# Substitutions in a minibinder against a sigma factor domain protein

The target was an RNA polymerase sigma factor 70 region 4 type 2 domain-containing protein from Actinomycetota, possibly represented by just one domain.

Target sequence: MQNREFDLDVTFDEGDPDLSGYSEQSIRAEIEKLPDAIKPVAQGVLLEKRTMSDVSQALGLRQAELVNRLHRAKLAIAEALGNH

Starting minibinder, 93 residues: SKEKKELLKKIEFQFGDVEYIKKFIANPYLSDLDFKLLLKAIKILLESMEENKKLLIKFGFFKIAEEAERKMKELEEQARKSFEEWLERKRAQ

Predicted complex (target, then binder):
Amino acid sequence: MQNREFDLDVTFDEGDPDLSGYSEQSIRAEIEKLPDAIKPVAQGVLLEKRTMSDVSQALGLRQAELVNRLHRAKLAIAEALGNH
Amino acid sequence: SKEKKELLKKIEFQFGDVEYIKKFIANPYLSDLDFKLLLKAIKILLESMEENKKLLIKFGFFKIAEEAERKMKELEEQARKSFEEWLERKRAQ
């Protein structure tokens, strides 16, 4: 069994905002304001461009917790930048 | 070696993570968002475990690689079961 067959034919809209319209400097500034609980996840994935797996292992986080924290960070950043 | 020790630590953490996610995703009271985020986490974990399994084989850790494959299959089976149950609950709404 060489192929990983986990392929759920479902389009999930997780509500993750698209941050590509904002400057890296603006995103960096908002990441600095994030709560300590989610800031390191945002720093690793959004600024340092590390994979979600690498960041979760480096921080000792369960993969589900990292995914949740990253989602929350993106929402907070988008709210801050979109309300300007 | 340090590389081998780090790999073994990573896979041990991932084995625990498999067991954690299997229990959490089986909860029928999850919100739709939490369920979808768990499925995303499963995909990321399985991809990472596949890469680590290849390294385990490269370093000669064959029994541990077999265990990793078994854990990955268990997680895939649970995810498929949980997804089918989620669809059934959505159909009943």

The structures and binding effects described here, however plausible, were computed rather than measured.

## The site

The binder began with three helices in contact with the target. Helix 1 lay along the target's stretch from Gln57 to Gln63. Helix 2 covered a helical surface containing target Met52, Ala64, Val67 and His71, and reached a loop bearing Phe6, Leu8, Phe12, Glu14 and Asp16. Helix 3 met target Arg4, Phe6 and Leu8.

Each variant was made from the running best, initially the starting design, and compared with it. Below, residues belong to the binder unless marked as the target's.

## Ile21Leu, Leu37Tyr, Ala79Arg, Phe83Arg

Changing isoleucine 21 to leucine, leucine 37 to tyrosine, alanine 79 to arginine and phenylalanine 83 to arginine ranked far lower, with no reliable pose. Leu37 had rested on target Val67 and His71, Ala79 on target Phe6, and Phe83 on target Leu8. Added bulk and charge may have spoiled these largely nonpolar contacts.

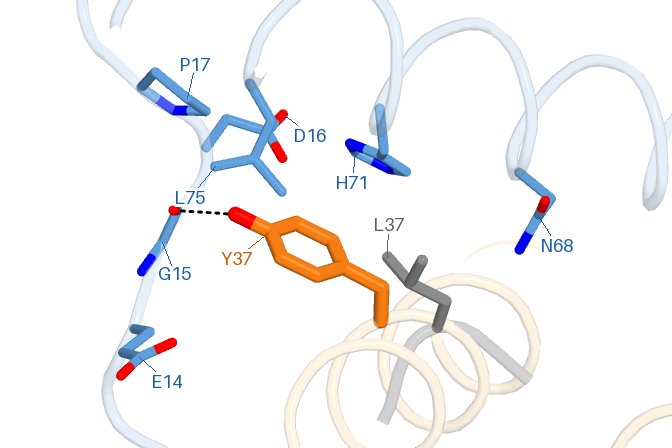
Leucine 37 (old, gray) to tyrosine (new, orange), near target Glu14, Asn68 and His71 (blue). Dashes in these pictures mark polar contacts in a single prediction; the description keeps to bonds found in a majority of the models.

## Lys10Gln, Leu37Val, Glu76Asp

Together, lysine 10 to glutamine, leucine 37 to valine and glutamate 76 to aspartate were predicted to weaken binding greatly. All three shortened side chains that had touched the target, including Glu76 in its salt bridge to target Arg4. Lost reach was a possible cause, though the new pose was uncertain.

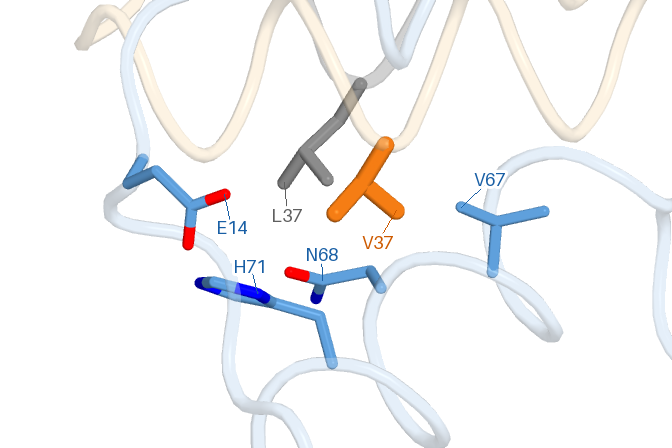
Leucine 37 to valine, beside target Val67, Asn68 and His71.

## Ala41Glu

Alanine 41 to glutamate alone was predicted to be severely damaging. The alanine's methyl group had nestled against target Gln63, Ala64 and Val67. No dependable complex emerged with glutamate, suggesting that this spot could not accommodate a longer, charged side chain.

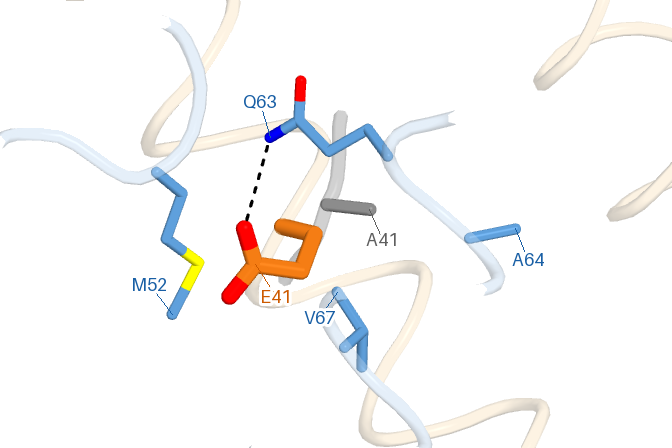
Alanine 41 to glutamate, facing target Gln63, Ala64 and Val67.

## Gly16Glu, Ile44Val, Glu76Lys

The variant with glycine 16 to glutamate, isoleucine 44 to valine and glutamate 76 to lysine ranked higher and became the running best. Glu16 formed a salt bridge with target Arg62, which glycine had only grazed; glutamate also generally suits helices better. Val44 kept target Met52 and Gln63 and added Ser53, while Lys76 gave up the bridge to target Arg4.

Elsewhere, Glu50 also lost its bridge to that arginine, and target Phe6 exchanged binder Ile42 and Leu46 for Arg80 and Phe83. No single substitution could be credited.

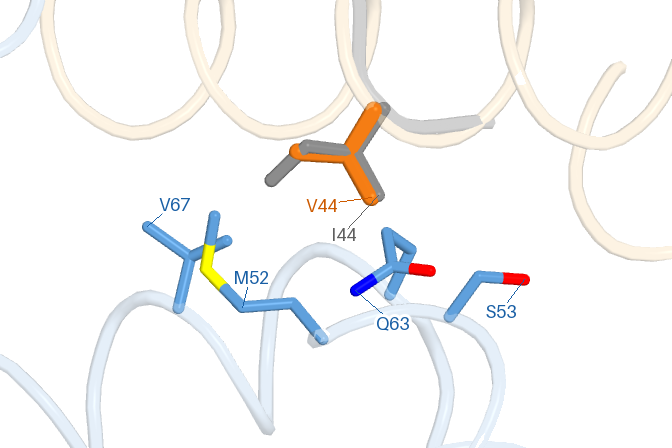
Isoleucine 44 to valine, beside target Met52, Ser53 and Gln63.

## Glu12Ala, Glu16Lys, Ile21Ser, Val44Ile

Glutamate 12 to alanine, glutamate 16 to lysine, isoleucine 21 to serine and valine 44 to isoleucine left the ranking about level and were not kept. Lys16 lost the salt bridge to target Arg62, while Ile44 touched the same residues as valine. The bridge therefore seemed dispensable, unless another substitution compensated.

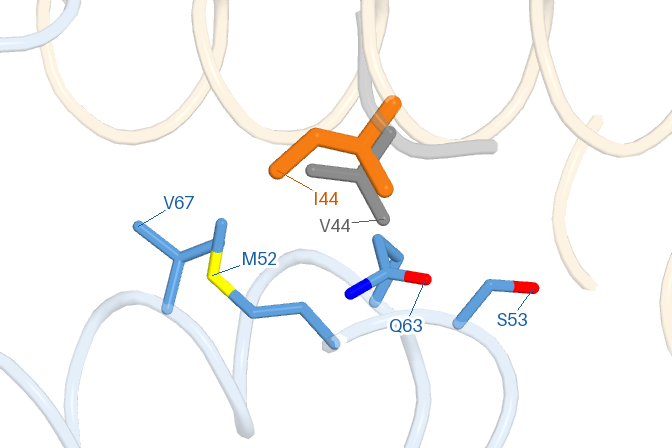
Valine 44 to isoleucine, near target Met52, Ser53 and Gln63.

## Phe13Glu, Asp17Ser, Leu33Tyr

Combining phenylalanine 13 to glutamate, aspartate 17 to serine and leucine 33 to tyrosine ranked far lower, leaving the binder's placement unresolved. Phe13 had covered target Gln57, Gly60 and Leu61, Asp17 had hydrogen-bonded to the backbone of target Gln63, and Leu33 had met target His71. Disturbing any of these could have mattered.

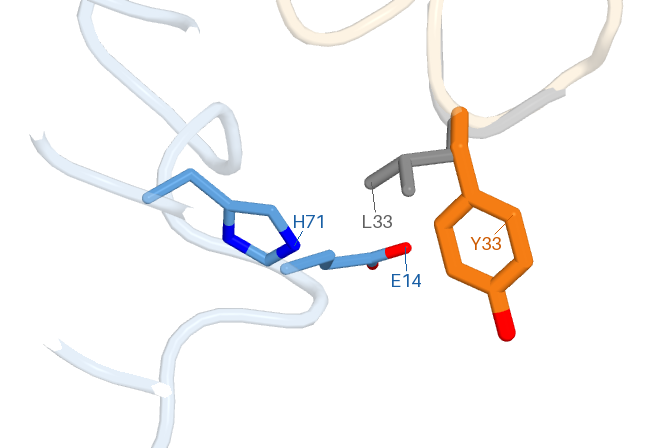
Leucine 33 to tyrosine, overlaid on the earlier pose near target Glu14 and His71.

## Asp17Gln, Ile42Val, Leu45Ser

Predicted binding fell sharply with aspartate 17 to glutamine, isoleucine 42 to valine and leucine 45 to serine. No trustworthy pose remained. Longer, neutral glutamine may have missed aspartate's hydrogen bond to target Gln63. Leu45 had scarcely reached the target, so serine there might instead have loosened the binder's fold.

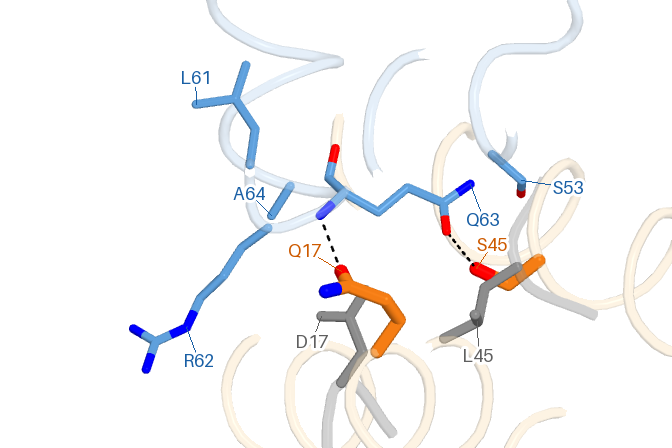
Aspartate 17 to glutamine and leucine 45 to serine, near target Ser53, Arg62 and Gln63.

## Leu38Ala

Leucine 38 to alanine was predicted to strengthen binding and was carried forward. Leucine had only brushed target Ala64, and alanine made no lasting contact, but Phe24 now settled against that target residue. Trimming one side chain may thus have made room for another to pack.

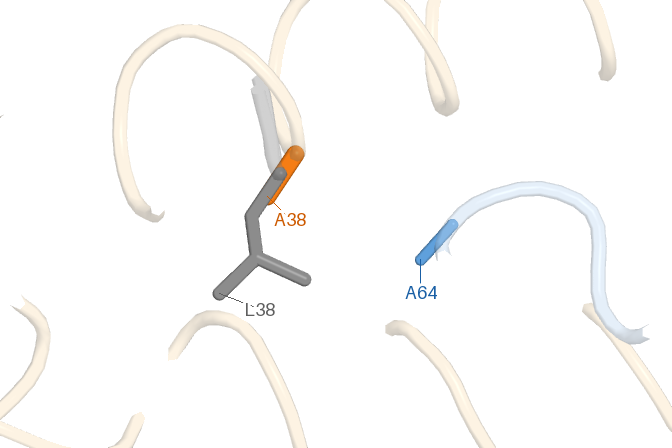
Leucine 38 to alanine, near target Ala64.

## Lys4Glu

Lysine 4 to glutamate was predicted to be tolerated, without displacing the running best. Neither residue held a target contact, which probably explained why reversing the charge mattered little.

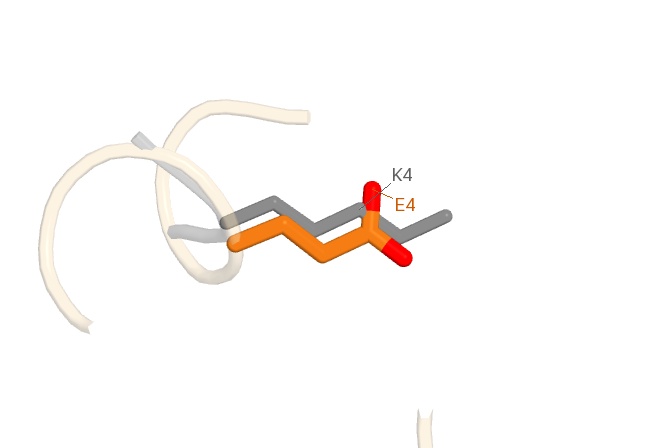
Lysine 4 to glutamate, with no target residue close enough to draw.

## Asp17Gln, Ala41Leu, Glu84His

Aspartate 17 to glutamine, alanine 41 to leucine and glutamate 84 to histidine ranked far lower as a group, yielding no convincing complex. Glu84 had lain outside the interface, so likelier causes were a disturbed hydrogen bond at position 17 or leucine crowding target Ala64 and Val67.

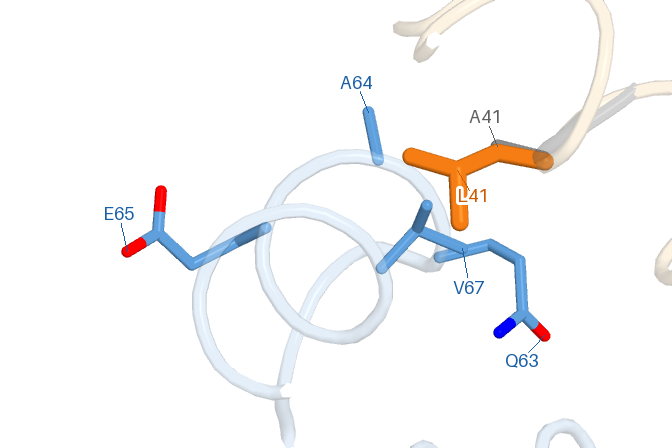
Alanine 41 to leucine, overlaid on the earlier pose against target Gln63, Ala64 and Val67.

## Phe13Met, Lys36Arg, Leu87Arg

The combination of phenylalanine 13 to methionine, lysine 36 to arginine and leucine 87 to arginine was predicted to be highly damaging. Of the original residues, only Phe13 had been firmly against the target. Flexible methionine may have replaced its flat ring poorly, but the pose was too doubtful to tell.

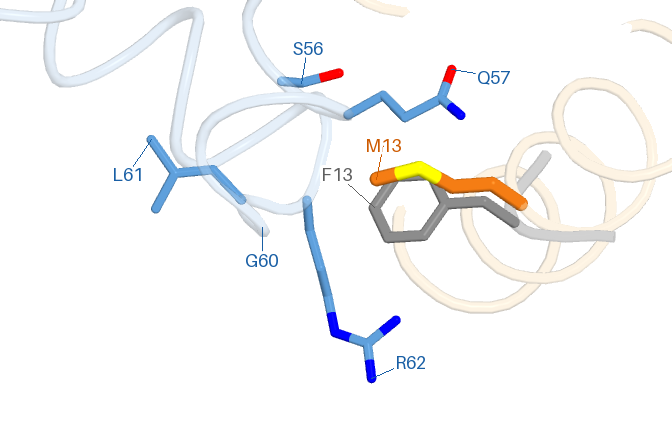
Phenylalanine 13 to methionine, beside target Gln57, Gly60 and Leu61.

## Phe13Gly

By itself, phenylalanine 13 to glycine ranked far lower, and the binder could not be placed reliably. The substitution removed the ring covering target Gln57, Gly60 and Leu61 and may also have destabilized helix 1. Because target Gly60 has no side chain, its exposed backbone plausibly suited a broad, flat partner.

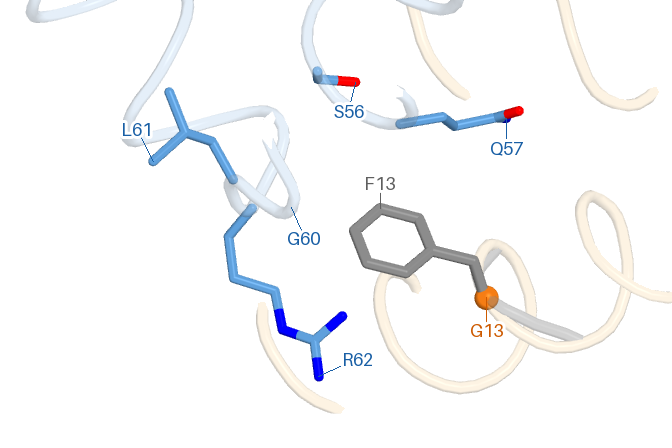
Phenylalanine 13 to glycine, overlaid on the earlier pose by target Gln57, Gly60 and Leu61.

## Glu16Tyr, Asp17Tyr, Leu33Arg, Ala41Ile

A steep drop in rank followed glutamate 16 to tyrosine, aspartate 17 to tyrosine, leucine 33 to arginine and alanine 41 to isoleucine. Both acids beside target Arg62 became bulky rings, and a branched side chain replaced the closely packed Ala41. Lost attraction or crowding could explain the absence of a credible pose.

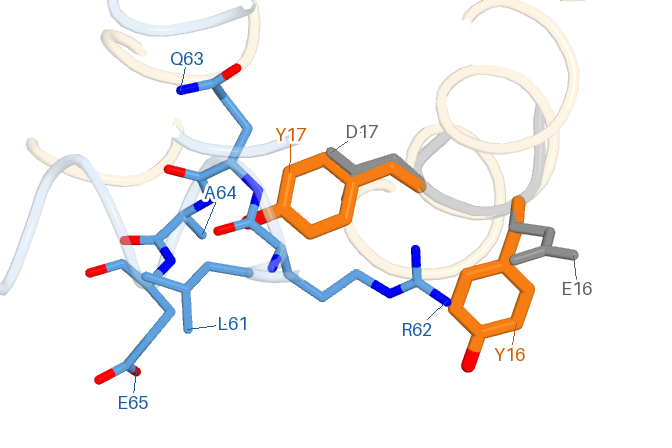
Glutamate 16 and aspartate 17 to tyrosine, overlaid on the earlier pose near target Arg62 and Gln63.

## Glu47Asp

Glutamate 47 to aspartate ranked about the same and was not retained. The charge was preserved, and neither side chain engaged the target steadily. Lys43 gained a contact with target Asp9, without evident benefit.

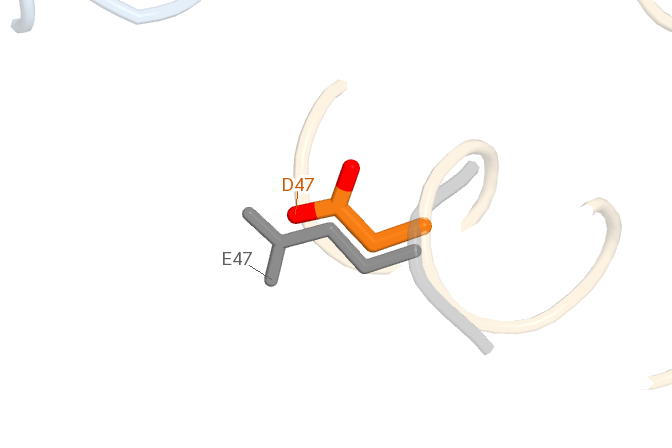
Glutamate 47 to aspartate, with no target residue within drawing range.

## Glu16Ile, Leu33Val, Ala41Arg, Glu84Phe

Changing glutamate 16 to isoleucine, leucine 33 to valine, alanine 41 to arginine and glutamate 84 to phenylalanine was predicted to weaken binding drastically. The arrangement became uncertain. Arginine probably could not fit where alanine had, although removing the charge facing target Arg62 or shortening Leu33 may have contributed.

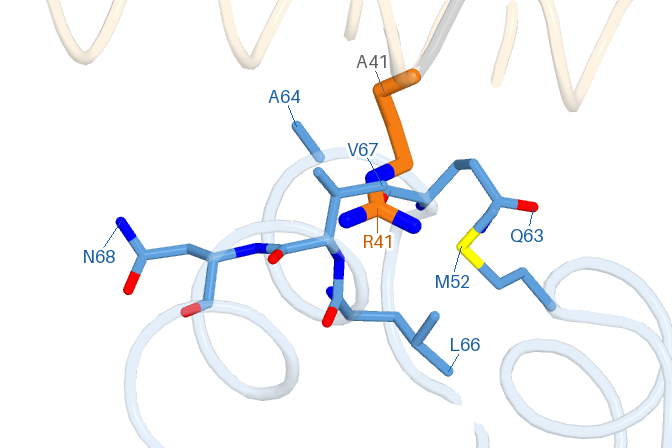
Alanine 41 to arginine, overlaid on the earlier pose among target Gln63, Ala64 and Val67.

## Leu37Tyr, Ala41Leu, Phe83Glu, Leu87Tyr

With leucine 37 to tyrosine, alanine 41 to leucine, phenylalanine 83 to glutamate and leucine 87 to tyrosine, the variant ranked far lower and had no well-defined pose. Both enlarged residues on helix 2 may have crowded target Val67, while glutamate seemed a poor replacement for the ring against target Phe6 and Phe12.

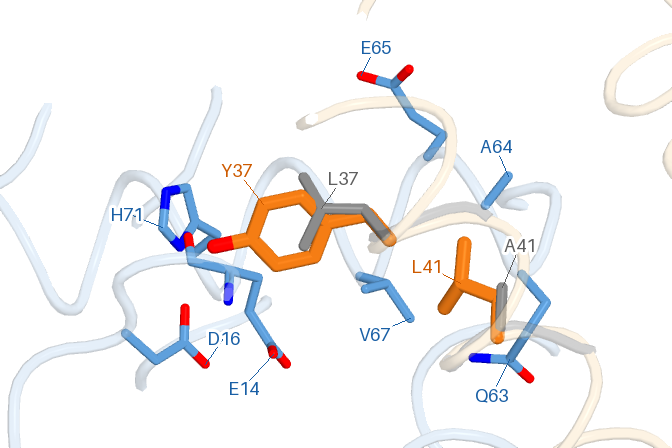
Leucine 37 to tyrosine and alanine 41 to leucine, overlaid on the earlier pose near target Ala64, Val67 and His71.

## Glu12Ala, Ile21Ser, Phe24His, Tyr29Glu

Glutamate 12 to alanine, isoleucine 21 to serine, phenylalanine 24 to histidine and tyrosine 29 to glutamate were together predicted to be advantageous, and all entered the running best. The contacts did not explain the gain: His24 touched target Ala64 more lightly than phenylalanine had, Ser21 lost a marginal contact there, and positions 12 and 29 stayed outside the interface.

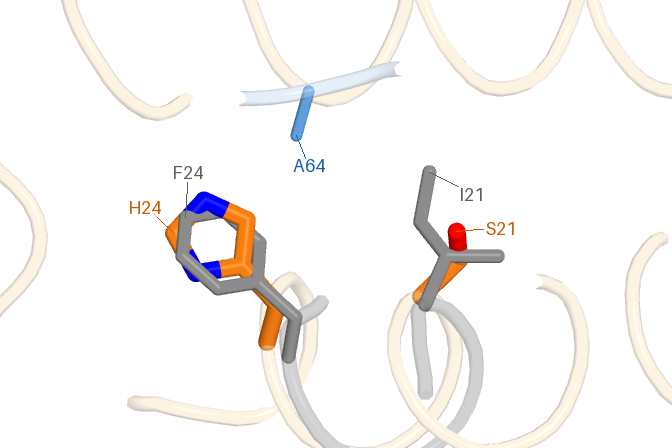
Phenylalanine 24 to histidine and isoleucine 21 to serine, near target Ala64.

## Lys10Asn, Phe13Ser, Lys36Met

Lysine 10 to asparagine, phenylalanine 13 to serine and lysine 36 to methionine ranked far lower. Asn10 only skimmed target Gln57, Ser13 kept none of the ring's contacts, and Met36 retained target Phe12 but not Glu14. Asp17 took over from Glu16 in bridging to target Arg62, Leu37 lost target Asn68, and Lys43 gained target Leu8 and Asp9. Given the glycine result, the missing ring was the leading suspect.

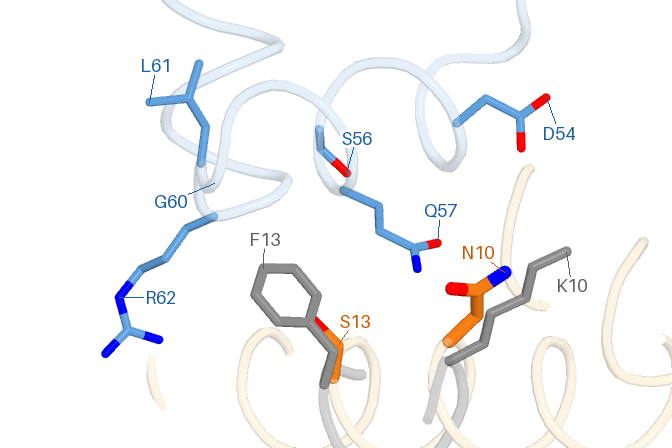
Phenylalanine 13 to serine and lysine 10 to asparagine, beside target Gln57, Gly60 and Leu61.

## Val44Ile

Valine 44 to isoleucine was predicted to be neutral, and valine stayed. Both side chains rested on target Met52 and Gln63. The extra carbon appeared to matter little, hinting that the earlier gain involving Val44 owed more to its companion substitutions.

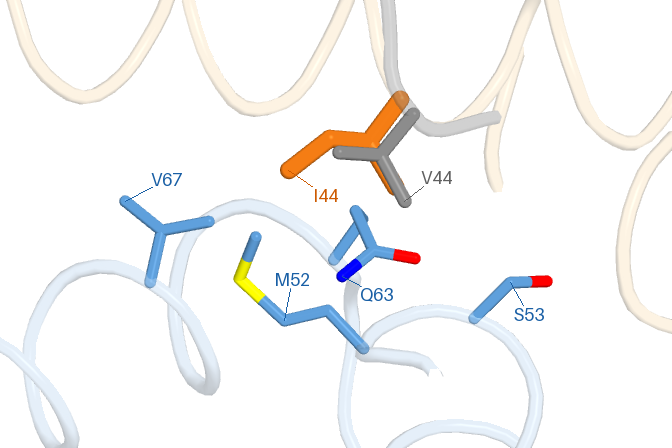
Valine 44 to isoleucine, facing target Met52 and Gln63.

## The final design

The overall best ranked far higher than the start and had a confidently predicted interface. It carried glycine 16 to glutamate, isoleucine 44 to valine and glutamate 76 to lysine; then leucine 38 to alanine; and finally glutamate 12 to alanine, isoleucine 21 to serine, phenylalanine 24 to histidine and tyrosine 29 to glutamate.

Final sequence: SKEKKELLKKIAFQFEDVEYSKKHIANPELSDLDFKLALKAIKVLLESMEENKKLLIKFGFFKIAEEAERKMKELKEQARKSFEEWLERKRAQ

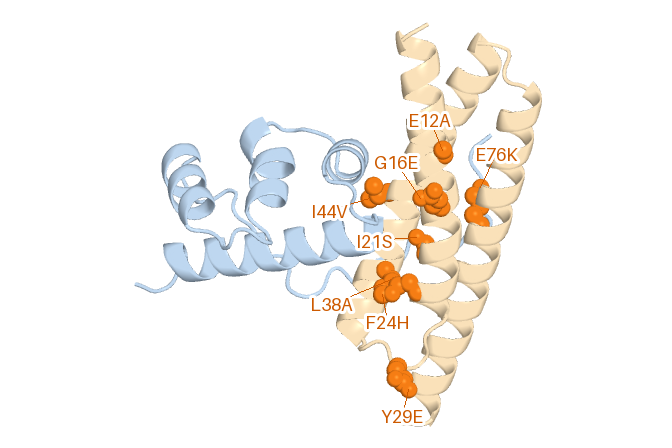
The final complex, with the target pale blue, the binder pale orange and side chains differing from the start as orange spheres.

## What this target wants from a binder

The predictions most clearly favored phenylalanine at position 13, over target Gln57, Gly60 and Leu61, and a small alanine at 41, against target Gln63, Ala64 and Val67. Single substitutions supported both. They also appeared to favor Asp17 for its hydrogen bond to the target backbone, leucines at 33 and 37 by target His71, and aromatic Phe83 against target Phe12, although these were only changed in combinations. Position 44 accepted valine or isoleucine against target Met52.

Around this core, the final model paired Glu16, Lys40 and Lys43 with target Arg62, Asp16 and Asp9, respectively, though none of these bridges was shown to be essential. The predictions disfavored variants that enlarged position 41, removed the ring at 13, replaced Asp17 or Leu37, or put charge at 83. They favored keeping that core and adjusting its surroundings, as with the smaller side chain at 38.